Student: The target is Escherichia coli purine nucleoside phosphoramidase: MAEETIFSKIIRREIPSDIVYQDDLVTAFRDISPQAPTHILIIPNILIPTVNDVSAEHEQALGRMITVAAKIAEQEGIAEDGYRLIMNTNRHGGQEVYHIHMHLLGGRPLGPMLAHKGL

The starting minibinder is: SEAARMERFFLRLLRRLAQRSPRMARLARRHGVDLRVGEDDLRDPDVEAALRNEPLLSNAMVGARYYYAAFRSEGEASEQMRRIAEAFRAFRQ

Predicted complex (target, then binder):
Amino acid sequence: MAEETIFSKIIRREIPSDIVYQDDLVTAFRDISPQAPTHILIIPNILIPTVNDVSAEHEQALGRMITVAAKIAEQEGIAEDGYRLIMNTNRHGGQEVYHIHMHLLGGRPLGPMLAHKGL
Amino acid sequence: SEAARMERFFLRLLRRLAQRSPRMARLARRHGVDLRVGEDDLRDPDVEAALRNEPLLSNAMVGARYYYAAFRSEGEASEQMRRIAEAFRAFRQ
């Protein structure tokens, strides 16, 4: 099974990235191919391949991802107009990196949830 | 250098995937990637591991875009690395 991903290297700051938040449980950085004016990936520092692999021991990190999303949304100026949080799981969900991550999307109207090829 | 080492890994991966996927081969040729496979391309265990495991392959193809972006920001990106990253992106849609 995979022992690290490209996101692992970002977390360890071994490759350049635009990290906007980092603590002991989560890291957040800007997507390199943004789909909205704000497109930030919020990830747990521990490698969890898919949402199906989470367990109770991960709950503190998962909860931190949400509170960090709210903090970043305020810093990005999108809290009042609104934003969308998305986690994709496996092929039908469109997951491409098997290190769970939550998309924070905002800075424009995002349209209907399933009107496009995805976000 | 790390840039050269990673570029070699991604090129090997793309070449081996193109042997198994006509679509990858067409996209690679469209983007100007040389698909000639040498014996060294057959001896990379990390490439072989990725080819056997869809999550690892997906991670690697996305990783190519991240490495290209990183190398470009550091002034170390090559035209070949750009072509490899674009071919993988097209393959993933």

Tutor: However plausible they seem, the structures and binding effects here are all predictions, not measurements.

Student: Could mutating the binder from P to R at position 55 and E to R at position 74 give it a tighter modelled hold on the target?

Tutor: Yes, a tighter predicted hold, so this becomes the incumbent, the design we build on. Both sit in binder helix 5 and keep their partners, target Y98 and P16 respectively. Added positive charge may suit the target's acidic residues, but the contacts don't explain the gain.

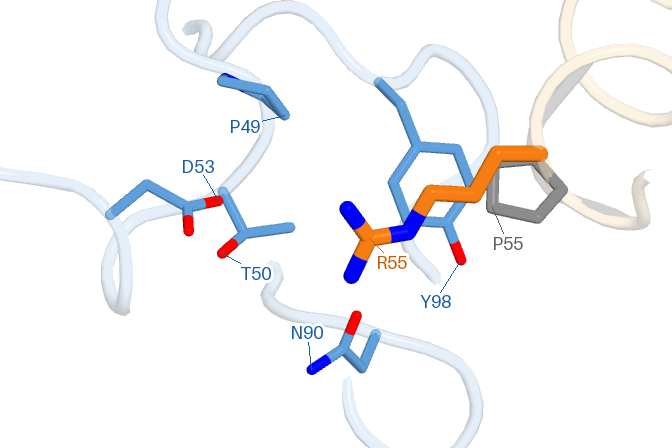
P to R at position 55 near target D53 and Y98, with the old side chain gray, the new orange and target residues blue. Dashes in these pictures mark polar contacts in a single prediction; the text goes by what most predictions agree on, which may be fewer bonds.

Student: Do Y to V at position 66 and R to N at position 92 improve complementarity at the interface?

Tutor: No, predicted binding worsens. Binder Y66 covers a hydrophobic patch of target I6, F7, I10 and I32, where the smaller valine reaches only I6. In helix 6, binder N92 gives up arginine's salt bridge to target E96. Either loss could matter.

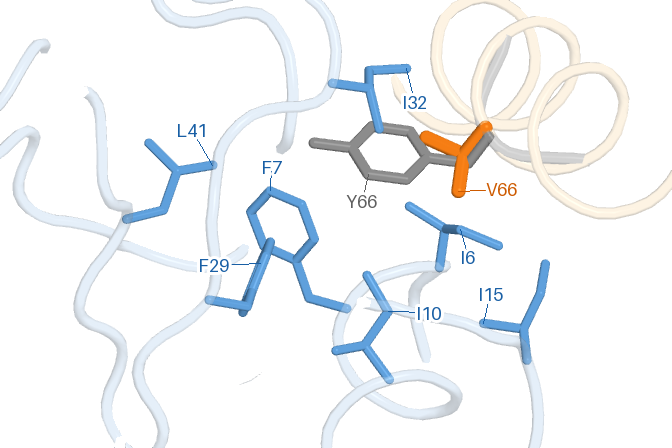
Y to V at position 66, with target I6, F7, I10 and I32.

Student: Would a variant with R to M at position 55, N to M at position 59 and R to H at position 65 be predicted to bind weaker than the incumbent, or stronger?

Tutor: Much weaker, the prediction suggests. The binder can no longer be placed reliably. Its N59, in helix 5, normally hydrogen-bonds to the backbone of target Y98. Methionine is poorly suited to that, though the blame may be shared.

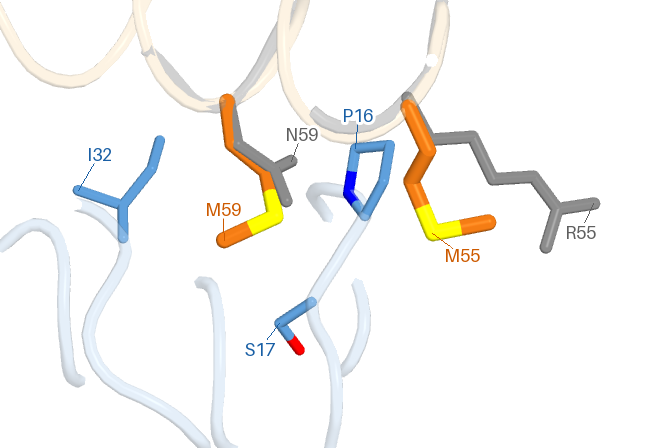
N to M at position 59 and R to M at position 55, with the old binder overlaid on the new pose near target P16, S17 and I32.

Student: What do V to S at position 62, G to S at position 63 and S to R at position 73 do to computed affinity?

Tutor: They raise predicted affinity, and all carry forward. Along helix 5, binder S62 trades valine's contact with target V97 for a hydrogen bond to the E96 backbone. Binder S63 rests against target I6, which glycine only grazes, and the longer R73 reaches target P16 and bonds to its backbone. No single mutation can take the credit.

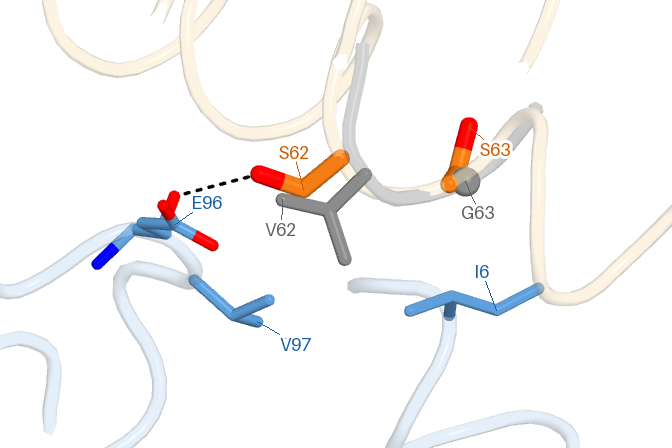
V to S at position 62 and G to S at position 63, with target I6, E96 and V97.

Student: Can you tell me whether G to D at position 38 and R to Q at position 92 damage the interface?

Tutor: No, they are expected to benefit binding slightly, and both join the incumbent. Binder position 38, in a loop, makes no lasting target contact either way. Binder Q92 still touches target E96, while the salt bridge passes to binder R65, which releases target S33. That handover may offset the lost charge.

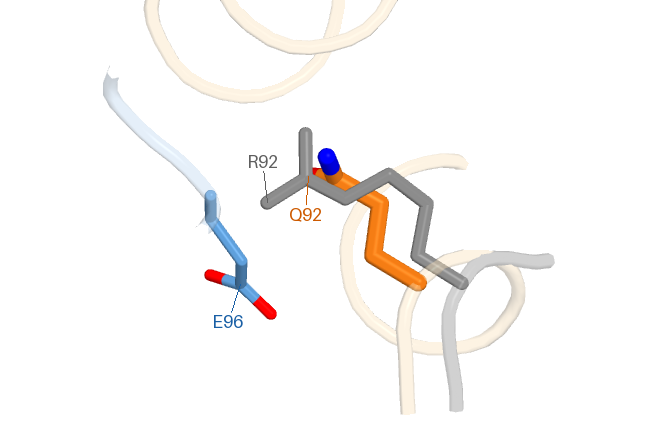
R to Q at position 92, beside target E96.

Student: Could R to L at position 55 and S to R at position 58 tighten the predicted hold?

Tutor: No, the modelled hold is looser. In the incumbent, binder R55 now forms a salt bridge with target D53, which leucine cannot. Binder R58 hydrogen-bonds to target Y98, but loses serine's bond to the E96 backbone and approaches target R91, where like charges may repel.

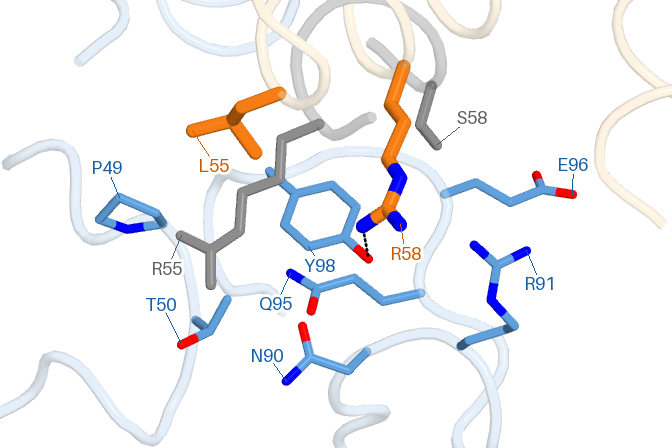
S to R at position 58 and R to L at position 55, with target R91, E96 and Y98.

Student: Do S to H at position 58 and R to M at position 73 improve complementarity?

Tutor: No, computed binding worsens. Binder H58 keeps the bond to the backbone of target E96 and adds one to Q95, while binder M73 still meets target P16. However, binder S62 and Q92 stop nestling against target E96, so the larger ring may disturb its neighbours.

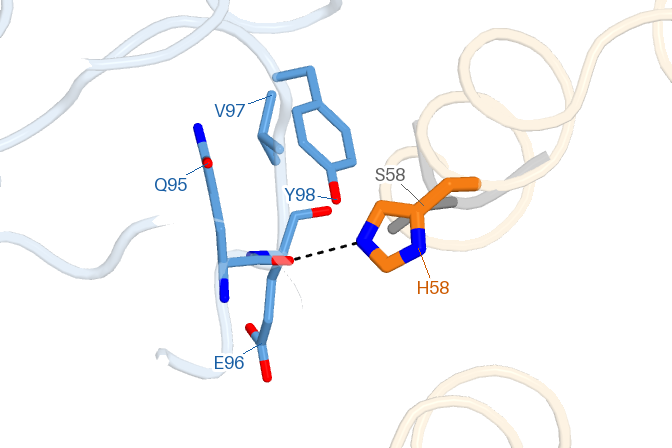
S to H at position 58, with target Q95, E96 and Y98.

Student: Would the variant with N to F at position 59 and R to L at position 73 be expected to bind weaker or stronger?

Tutor: Far weaker in the prediction, and no dependable binding arrangement emerges. Phenylalanine's ring cannot reproduce asparagine's hydrogen bond to target Y98, a plausible cause, though leucine replacing arginine beside target P16 may contribute.

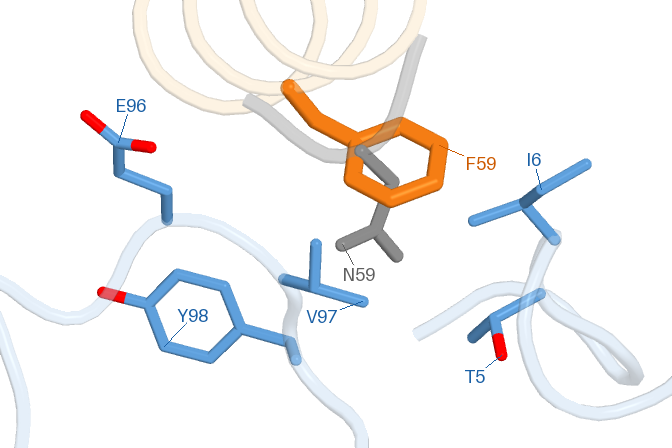
N to F at position 59, with target T5, I6 and Y98.

Student: What do S to E at position 63 and Q to F at position 92 do to modelled affinity?

Tutor: They lower it slightly in the prediction. The new residues still touch target I6 and E96 respectively, but binder N59 and S62 lose some packing. A carboxylate beside hydrophobic isoleucine and a nonpolar ring beside glutamate may both be mild mismatches.

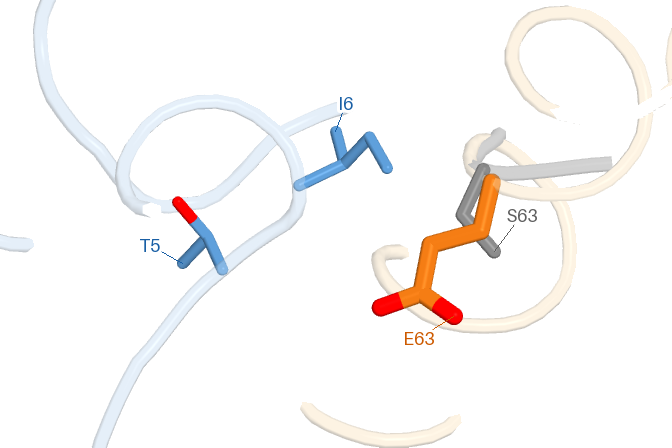
S to E at position 63, with target T5 and I6.

Student: Do N to E at position 59 and S to A at position 63 damage the interface?

Tutor: Yes, predicted binding suffers greatly. Binder A63 stays against target I6, but binder E59 abandons the backbone of target Y98 for T5, I6 and E96. Binder R55 loses its salt bridge and S62 its backbone bond, suggesting that the helix sits differently.

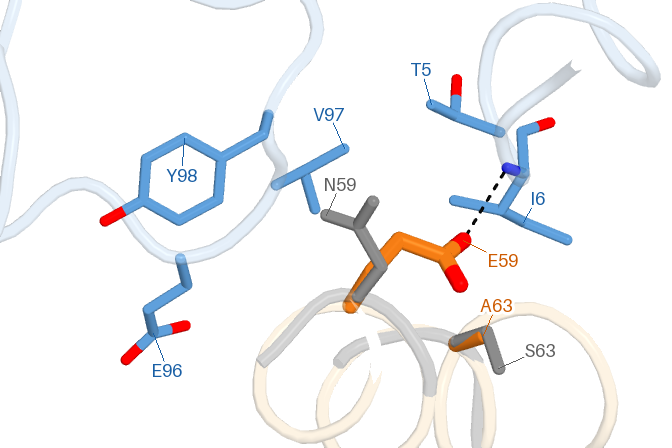
N to E at position 59 and S to A at position 63, with target T5, I6 and Y98.

Student: Could N to L at position 59 and S to T at position 62 give a tighter modelled hold?

Tutor: No, a looser hold is expected. Binder L59 leans on target T5 and I6 instead of bonding to Y98. Binder T62 touches target V97 and bonds to E96, but no longer through that residue's backbone. Hydrophobic contact seems a poor substitute for these backbone bonds.

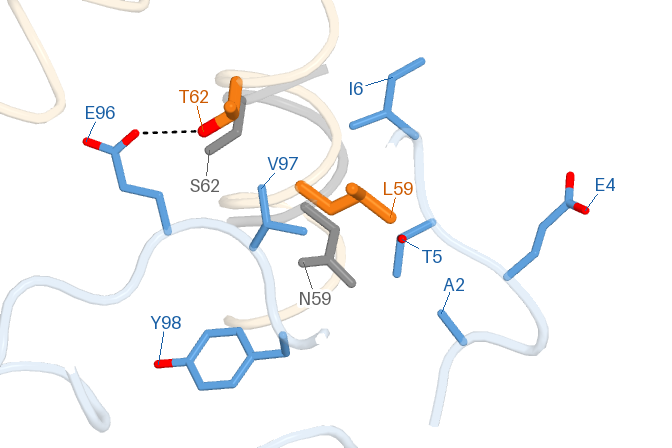
N to L at position 59 and S to T at position 62, with target I6, E96 and Y98.

Student: Do Y to M at position 66 and R to M at position 89 improve the fit?

Tutor: No, predicted binding worsens. Binder M66 retains target I6, F7 and I32 but misses I10, perhaps because a flexible chain fills the patch less well than a ring. In helix 6, binder M89 also forfeits arginine's hydrogen bond to target S33.

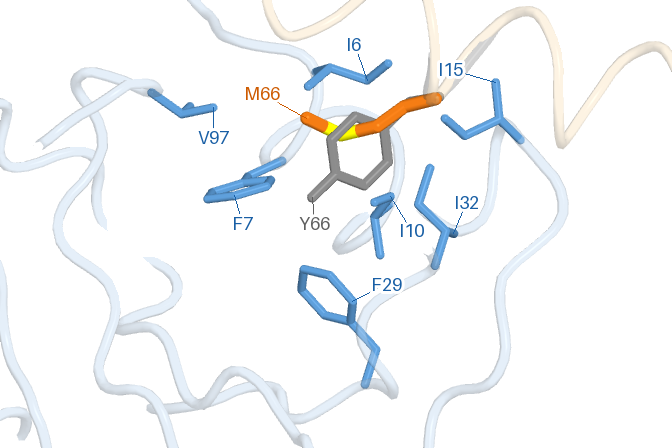
Y to M at position 66, with target I6, F7, I10 and I32.

Student: Would the variant with N to I at position 59 and Y to F at position 66 be predicted to bind weaker than the incumbent, or stronger?

Tutor: It is expected to be much weaker. The binder's placement is too uncertain to read contacts from. Phenylalanine keeps the ring, whereas isoleucine removes the amide that bonds to target Y98, making position 59 the likelier, though unproven, cause.

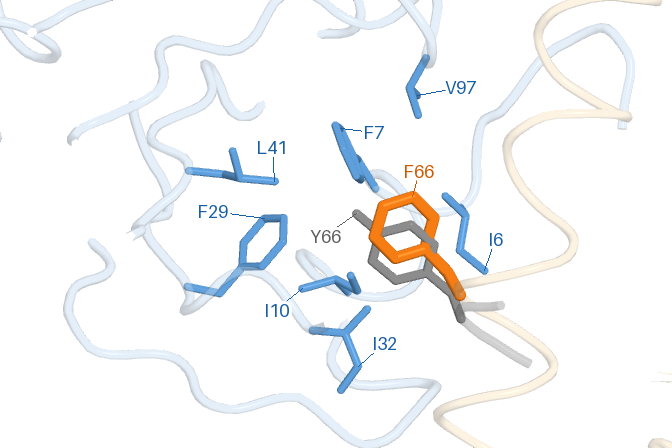
Y to F at position 66, with target F7, I10 and I32.

Student: What do S to E at position 58 and E to R at position 86 do to predicted affinity?

Tutor: They lower computed affinity a little. Binder E58 still lies against target Y98 but loses the bond to the E96 backbone, which may explain the dip. Binder position 86, in helix 6, has no consistent target partner before or after.

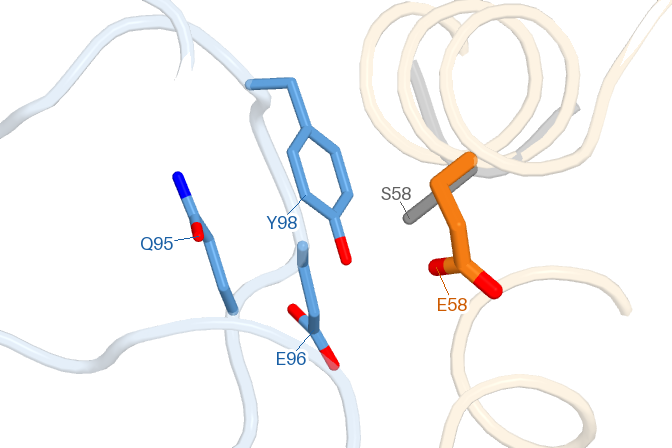
S to E at position 58, with target Q95, E96 and Y98.

Student: Does a step combining E to W at position 54, S to F at position 62 and R to V at position 74 damage the interface?

Tutor: Yes, binding is expected to suffer. Binder W54, in a loop, lies against target R91, which glutamate hardly reaches, and binder V74 keeps target P16. Binder F62 spreads over target I6, E96 and V97 but sacrifices serine's backbone bond. Neighbouring N59, S63 and R65 on the binder lose packing, possibly through crowding.

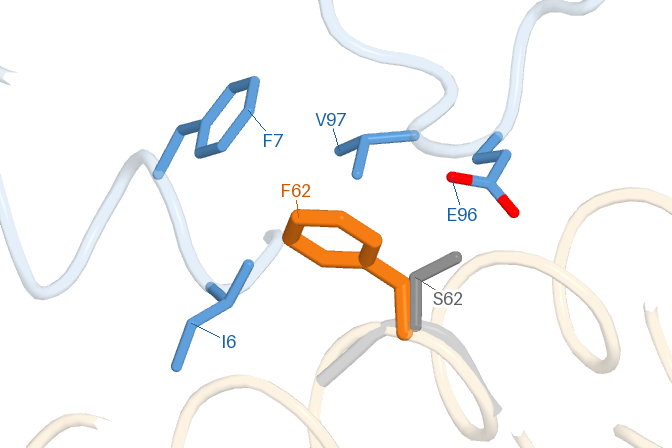
S to F at position 62, with target I6, E96 and V97.

Student: Could R to P at position 55 and N to D at position 59 tighten the modelled hold?

Tutor: No, the predicted hold loosens. Binder P55 still touches target Y98 but loses the bridge to D53. Binder D59 keeps the bond to the backbone of target Y98, so the cost may lie in its negative charge, the missing bridge, or both.

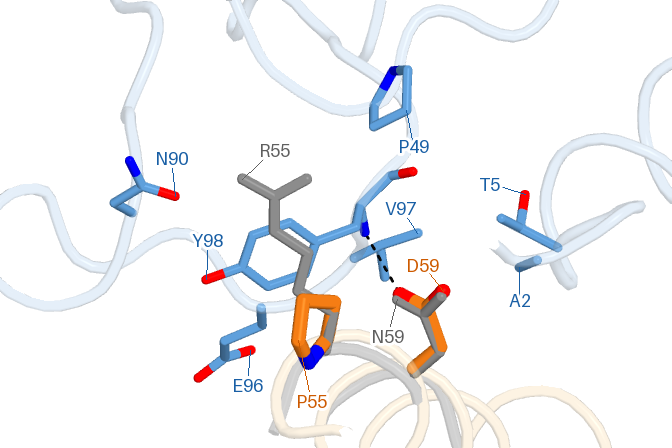
N to D at position 59 and R to P at position 55, with target E96 and Y98.

Student: Which design is best overall?

Tutor: The incumbent from step five, predicted to bind far better than the start, with a confidently modelled interface: SEAARMERFFLRLLRRLAQRSPRMARLARRHGVDLRVDEDDLRDPDVEAALRNERLLSNAMSSARYYYAAFRRRGEASEQMRRIAEAFRAFQQ

It carries D38, R55, S62, S63, R73, R74 and Q92.

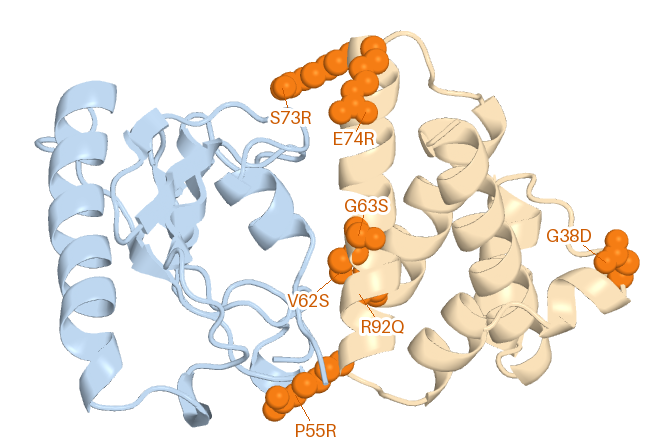
The final complex, with the target pale blue, the binder pale orange and mutated side chains as orange spheres.

Student: So what does this target want from a binder?

Tutor: The predictions favor a helix that hydrogen-bonds to the target's backbone at E96 and Y98 through compact, neutral, polar side chains: binder S58, N59 and S62. They also favor a broad aromatic, binder Y66, over target I6, F7, I10 and I32, with Y67 and a small S63 alongside.

Around that core, binder R55 and R65 pair with target D53 and E96, binder R73 and R74 rest on target P16, and binder R89 bonds to target S33.

The predictions discourage bulk or charge at binder position 58, larger residues at 62, and losing the ring at 66. Above all, they favor keeping N59: every variant replacing it fares worse, often far worse, although each also carries at least one other mutation.